# Shaping a minibinder against recombination protein NinG

Our starting design is a 77-residue minibinder that rests its second and third helices against a largely helical surface of its target, recombination protein NinG from Enterobacteriaceae.

Target: MRDPRRRCRAPGCGAWFNLIYSNVYWCCEKHKSQYLAHQREKQKAKAQNRLKNKPVHHIRPQPTTAEKPLSHWLEVTERVVNTLCREMALANGEGCISCGTHQAKVWHAGHYKTVAKASHLRFTRININLQCDDCNVGKSGNIKAYRVGLVEKIGEAAVQGLDNDNRIHRWTIEELEAIRLQAYADLRALKKTLEAA

Starting design: MSEEEKRRAVEEYREEFERLLARTTSFEALIEPLYSMQMVQLKLGRILSEEETRAVIAEFRRMHHEQNEEILRAARR

Predicted complex (target, then binder):
Amino acid sequence: MRDPRRRCRAPGCGAWFNLIYSNVYWCCEKHKSQYLAHQREKQKAKAQNRLKNKPVHHIRPQPTTAEKPLSHWLEVTERVVNTLCREMALANGEGCISCGTHQAKVWHAGHYKTVAKASHLRFTRININLQCDDCNVGKSGNIKAYRVGLVEKIGEAAVQGLDNDNRIHRWTIEELEAIRLQAYADLRALKKTLEAA
Amino acid sequence: MSEEEKRRAVEEYREEFERLLARTTSFEALIEPLYSMQMVQLKLGRILSEEETRAVIAEFRRMHHEQNEEILRAARR
Repeated sequence: MRDPRRRCRAPGCGAWFNLIYSNVYWCCEKHKSQYLAHQREKQKAKAQNRLKNKPVHHIRPQPTTAEKPLSHWLEVTERVVNTLCREMALANGEGCISCGTHQAKVWHAGHYKTVAKASHLRFTRININLQCDDCNVGKSGNIKAYRVGLVEKIGEAAVQGLDNDNRIHRWTIEELEAIRLQAYADLRALKKTLEAA
Repeated sequence: MSEEEKRRAVEEYREEFERLLARTTSFEALIEPLYSMQMVQLKLGRILSEEETRAVIAEFRRMHHEQNEEILRAARR
């Protein structure tokens, strides 16, 4: 049986090469770099345009006077914090913290330390980083690779701080409101920054 | 924008980042400098080339990592 072939997708190439791995789109190491840089810029531009086009009223805090249980407020707080972390990373051209890819069907805000292990870190932004669906869902978070990428992003000392912080925290509705207010403000600041000429 | 104006803007961002790092004395306080660095990267991209922006952000990342190492060393003492 002959190996399948693919055209190199690096800008300006198009050369045929033997396909050994289904996720390879380049004919050589030079064109790997060019292809990946191109994918990074595409995802960065897509995320920036999405944020610029998002109506401001979609990034406003919800009133906390609603009659809802604590679990509701935990959920809505998690959504906005995760959204901020994911969108900030994409707008800055970051890839998956675990594998470095700039292509994913779904982008996740993956936790380094899970809520079950470190509830204190549940909304700590250095604990929440961009992950592709393969790493987050398909590899159960891919924690070993996550740590390597996180050390590159924030340094070994900060990661050791996360590793050693196993405190349990009971959240209050007031704390969650403050976290949401700040996350929404940061999302609005991000949008405004992207819109500036 | 003139080269003088660009240099001044970068220096203002550097001074602000240095002030943030100076008050970052615990691991819990690391979030604000990281957020600030991400926002500065976007803002610099409006006035600098991609290469120039990368160089400034690499400098800020080194400063951030050095502050993190100092926090770790202080905790070991």

Helix 2 supplies most of the interface. Its Y35, M39 and L42 cover a mostly nonpolar patch around target M88, L190, T193 and L194, while its E28 pairs with target R167. On helix 3, binder H65 and N68 meet target I154. Every structure here, and every gain, loss or tie in binding, is a computed estimate rather than a measurement.

## 1. Y35→F

With Y35→F, predicted binding is much weaker than for the starting design. The tyrosine lies against target M88 and D186. Only its hydroxyl is removed, yet the candidate cannot be placed reliably, so no new contacts explain the loss.

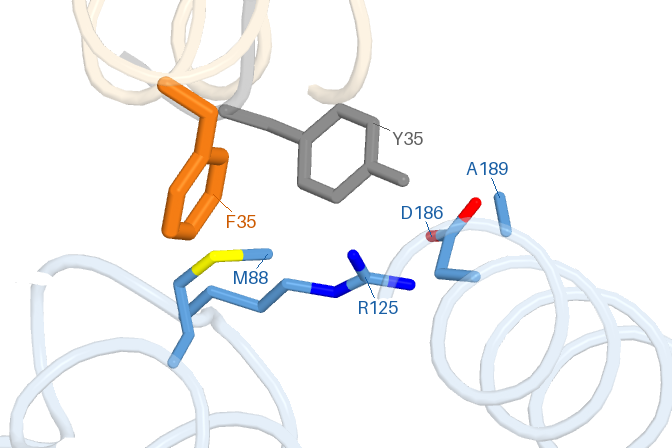
Y35→F is overlaid on the earlier pose near target M88 and D186, with the old side chain gray, the new one orange and target residues blue. These views use one predicted model apiece and draw its polar contacts as dashes; only those that persist from model to model count as bonds in the text.

## 2. E69→L

E69→L, on helix 3, also leaves predicted binding much weaker. The glutamate only grazes target E156 and A157, which hardly explains why the leucine version finds no dependable position.

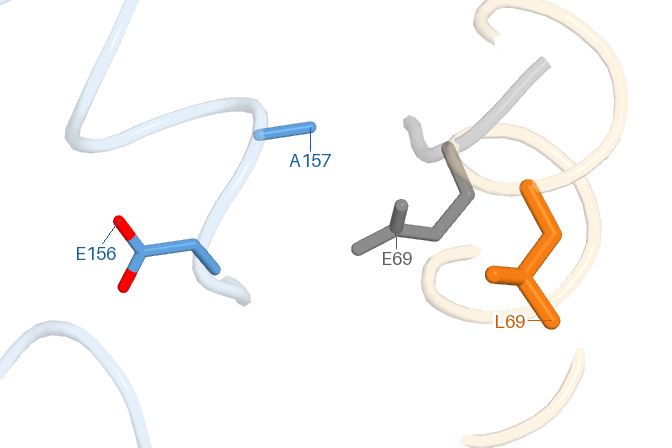
E69→L is overlaid on the earlier pose beside target E156 and A157.

## 3. M39→I

Predicted binding is far weaker after M39→I. Methionine reaches across target M88, L190 and T193. A shorter, branched isoleucine may fit less well in this design, though its placement is too uncertain to tell.

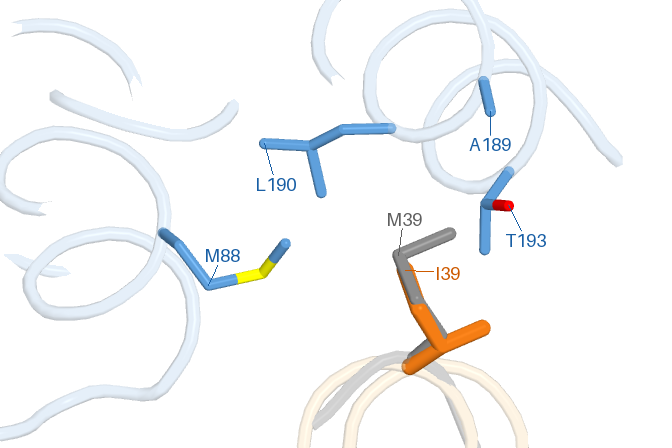
M39→I appears with target M88, A189, L190 and T193.

## 4. M39→I + E69→I

M39→I + E69→I gives weaker predicted binding, so the starting design remains the running best. Binder I39 keeps target M88 but loses L190 and T193, consistent with its shorter reach. Binder I69 makes no lasting contact, while N68 gains a hydrogen bond to the backbone of target A158.

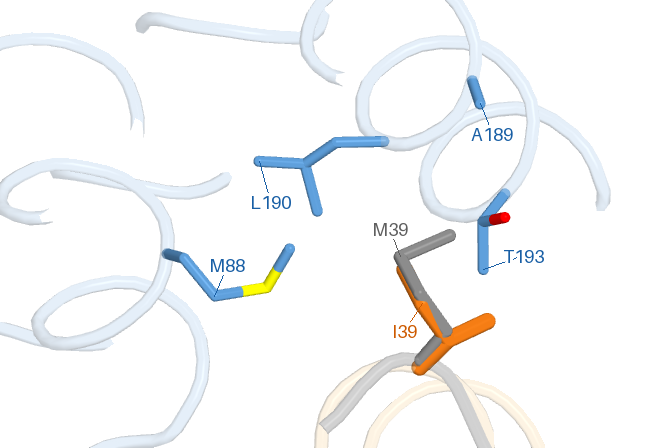
This candidate's M39→I is shown among target M88, A189, L190 and T193.

## 5. N68→G

N68→G makes predicted binding much stronger and is carried forward. The asparagine hydrogen-bonds to the backbone of target I154, whereas glycine merely brushes target A157. Binder H65 gains packing against target K153, and binder L34 loosens from target I126 and I154. Removing the side chain may let helix 3 settle more comfortably, which could be worth more than the lost hydrogen bond.

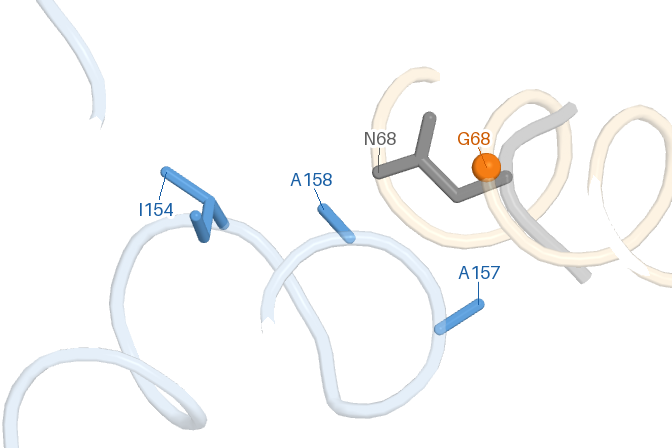
N68→G is shown beside target I154, A157 and A158.

## 6. Q38→Y + H65→N

Against the new running best, Q38→Y + H65→N has weaker predicted binding. Tyrosine keeps the glutamine's contacts with target M88 and E94 and adds a hydrogen bond to K153, but the backbone bond to target N92 goes. Asparagine gives up the histidine's close packing and its hydrogen bonds to the backbone of target E152, K153 and G155. Either substitution could be responsible.

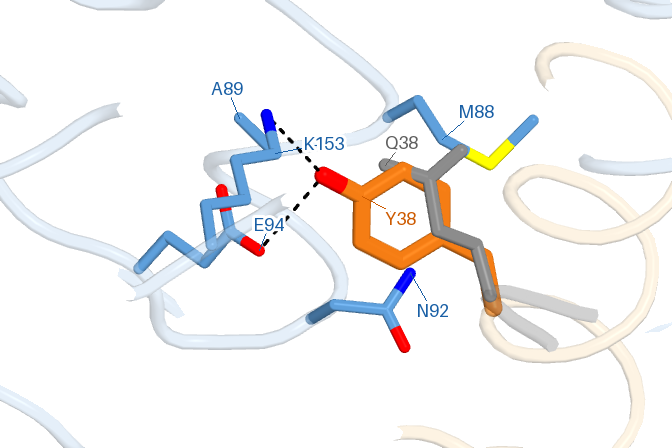
Q38→Y appears with target M88, N92, E94 and K153.

## 7. L34→F + R76→K

L34→F + R76→K sharply weakens predicted binding. Both original residues touch lightly, L34 at target I126 and K153, and R76 at target Q160. A rigid ring might crowd the interface, but the candidate yields no trustworthy arrangement, and neither substitution is tested alone.

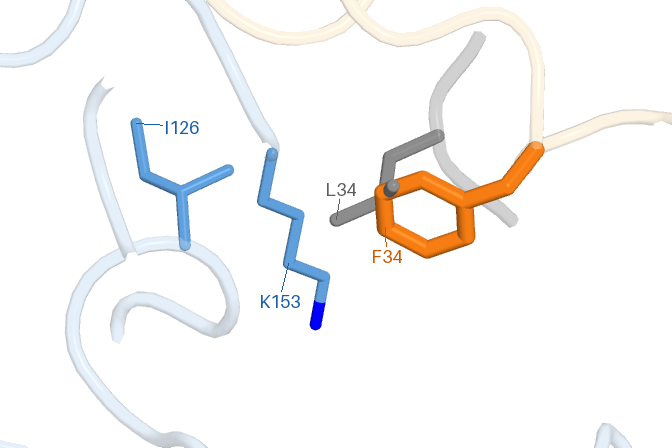
L34→F is overlaid on the earlier pose near target I126 and K153.

## 8. R46→E + R54→M

Predicted binding is essentially unchanged by R46→E + R54→M, and the pair is not kept. Position 46 loses target A196 but retains A197. Methionine removes a positive charge near target R40, and binder E50 gains a salt bridge to target K44. These effects may cancel, or may each matter little.

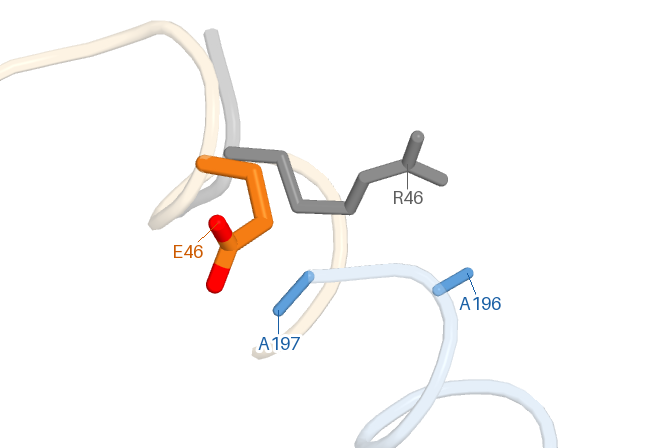
R46→E is shown beside target A196 and A197.

## 9. E28→S + L42→R

For E28→S + L42→R, predicted binding is much weaker, with no reliable placement. Serine cannot reproduce the salt bridge to target R167, and arginine brings a charge to where leucine nestles against target N92 and L194. Either change could be costly.

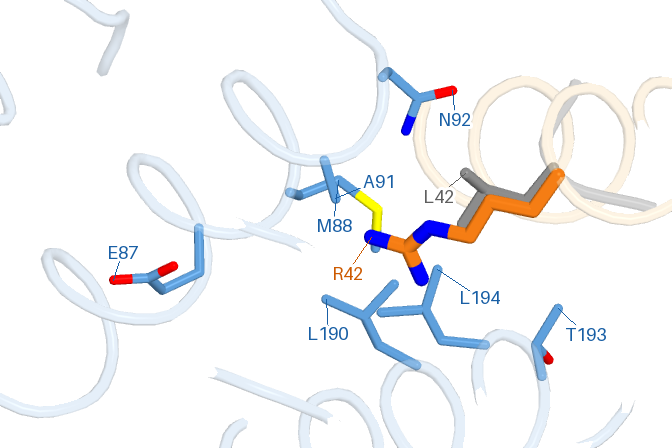
L42→R is overlaid on the earlier pose among target M88, N92, L190 and L194.

## 10. S36→F

S36→F gives far weaker predicted binding. This helix 2 serine has no persistent target contact, and the candidate's position becomes uncertain. The ring might disturb the binder's own packing, but the interface offers no explanation.

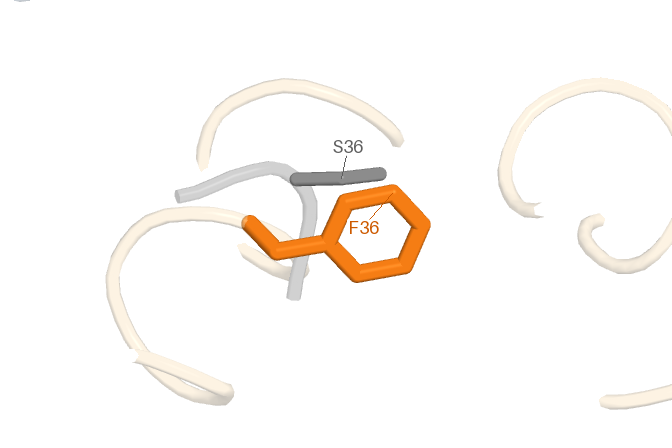
S36→F is overlaid on the earlier pose, with no target residue near enough to draw.

## 11. E50→G

E50→G leaves predicted binding about level and is set aside. Glycine removes both a salt bridge to target R40 and a likely repulsion from target E41, so the glutamate's net contribution is probably small.

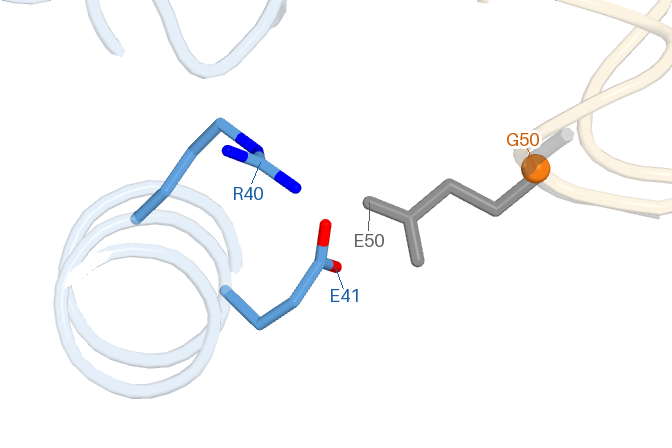
E50→G appears with target R40 and E41.

## 12. I31→G + Q38→G

With I31→G + Q38→G, predicted binding is much stronger, and both substitutions join N68→G in the running best. Position 31 goes from resting on target T124 and R125 to skimming R125 and I126. Position 38 loses target M88 and E94 but keeps its backbone hydrogen bond to N92, which needs no side chain. Meanwhile, binder Y35 gains target L84. Less bulk plausibly lets helix 2 seat better, although we cannot divide the credit between the glycines.

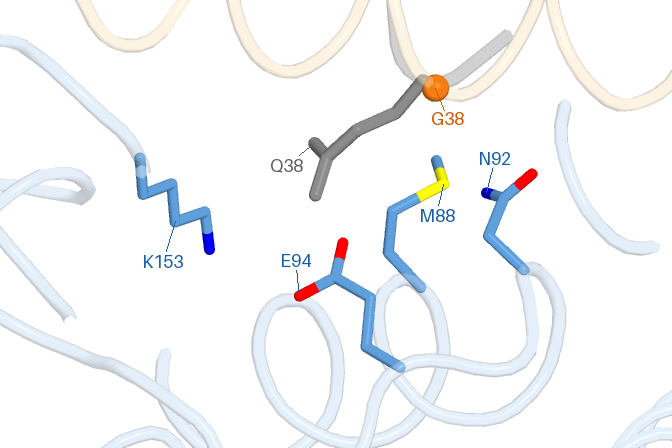
Q38→G is shown with target M88, N92, E94 and K153.

## 13. A9→I + Y35→W

A9→I + Y35→W roughly matches the running best in predicted binding and is not adopted. Position 9, on helix 1, stays clear of the target. Tryptophan keeps target L84, M88 and D186 and adds L190, but lacks the tyrosine's hydrogen bond to the D186 backbone. The larger ring seems to fit without adding much.

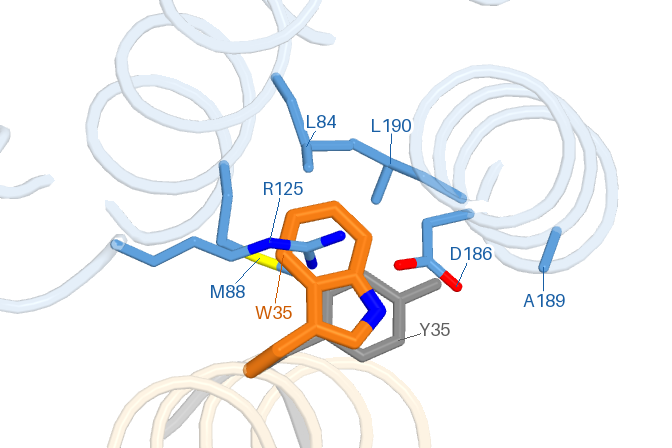
Y35→W appears among target L84, M88, D186 and L190.

## 14. Y35→F + M39→I

Predicted binding holds steady with Y35→F + M39→I, so the running best stands. Phenylalanine retains the tyrosine's packing, and isoleucine reaches target M88, L190 and T193, losing only A189. Each substitution alone is very damaging in the starting design, which suggests that the glycine-bearing interface is more forgiving.

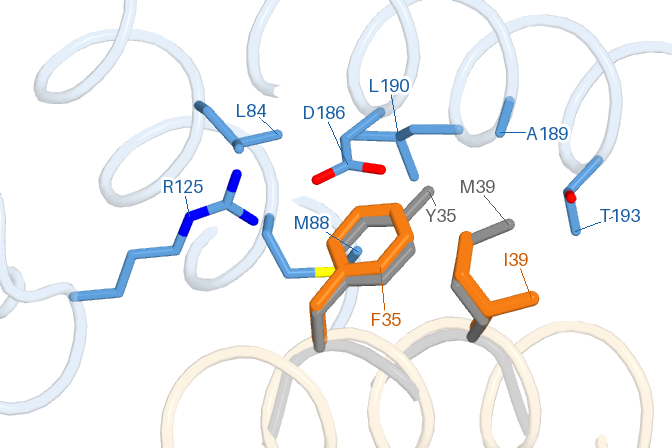
Y35→F + M39→I is shown with target L84, M88, D186, L190 and T193.

## 15. Y35→R + R61→K

Y35→R + R61→K makes little difference to predicted binding and is left behind. Arginine loses target L84 and M88 and forms a salt bridge with D186, while approaching the target's positive R125. The new pairing may offset the lost packing. Binder K61 stays against target K153 and adds a hydrogen bond to the backbone of target E152.

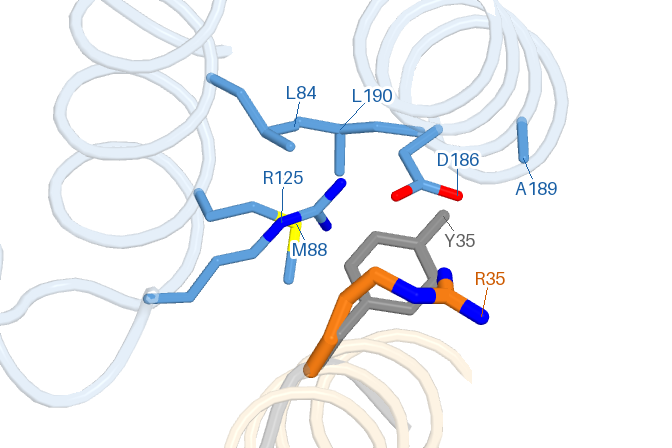
Y35→R appears with target L84, M88, R125 and D186.

## 16. E50→P

After E50→P, predicted binding is about the same, and the glutamate stays. Like glycine, proline gives up the contacts with target R40 and E41, again suggesting that this salt bridge is dispensable.

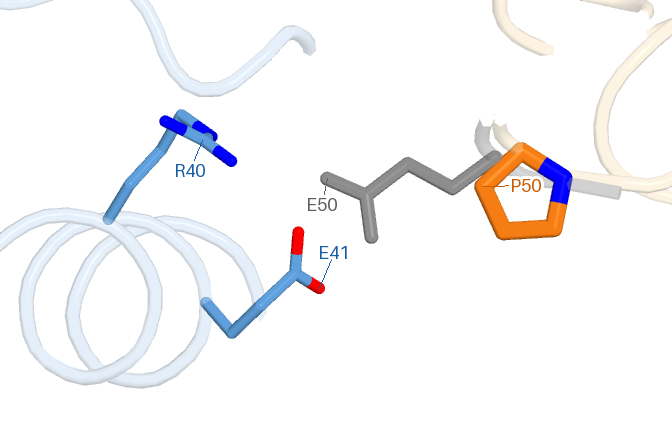
E50→P is shown beside target R40 and E41.

## 17. E28→W + R61→A

E28→W + R61→A produces no clear shift in predicted binding and is not retained. Tryptophan loses target H120 and T124 and replaces the salt bridge to target R167 with packing, a common arrangement between aromatic rings and arginine. Alanine lets go of target K153. Neither original side chain appears essential here.

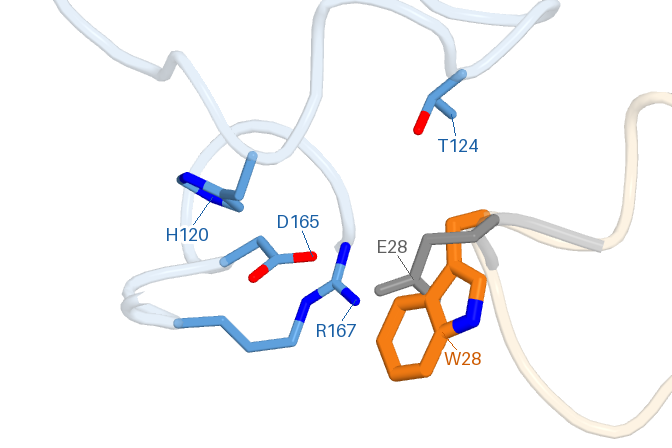
E28→W appears with target H120, T124, D165 and R167.

## 18. Y35→F

Y35→F, now made on the running best, leaves predicted binding practically unchanged, and tyrosine is kept. The ring still lies against target L84, M88 and D186. The hydrogen bond to the D186 backbone disappears, while binder Q41 gains one to target N92. In this setting, the hydroxyl seems optional.

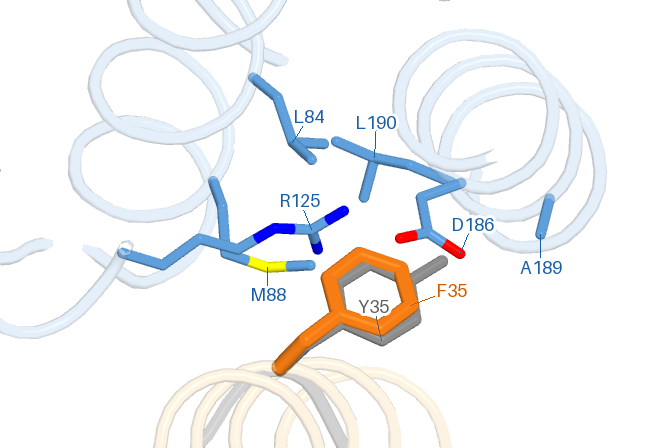
Y35→F is shown among target L84, M88 and D186.

## What the predictions favor

The best design overall is candidate 12, carrying I31→G + Q38→G + N68→G, with much stronger predicted binding than the start and a confidently modelled interface.

Final design: MSEEEKRRAVEEYREEFERLLARTTSFEALGEPLYSMGMVQLKLGRILSEEETRAVIAEFRRMHHEQGEEILRAARR

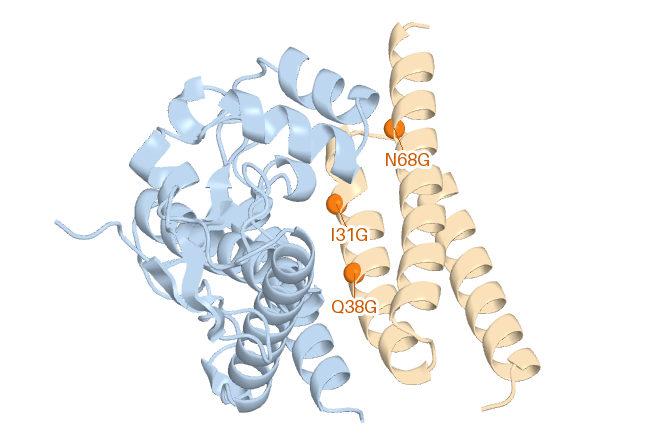
The final complex shows the target in pale blue and the binder in pale orange, with orange spheres marking I31→G, Q38→G and N68→G.

The predictions favor a helix 2 that covers target L84, M88, L190, T193 and L194 with a large side chain at binder position 35 and nonpolar ones at 39 and 42. Binder G38 and Q41 hydrogen-bond to target N92, while on helix 3, histidine 65 holds the target backbone around K153. Alongside these anchors, the predictions prefer glycine at binder position 68, and at 31 and 38 together.

With those glycines present, position 35 accepts other aromatic rings, and even arginine in the pair tested, while the charges at binder 28, 50 and 61 appear negotiable. The changes to avoid, each tested before all three glycines are in place, are S36→F, E69→L and the pairs M39→I + E69→I, Q38→Y + H65→N, L34→F + R76→K and E28→S + L42→R. On this surface, the large gains in predicted binding come from removing side chains while keeping the anchors.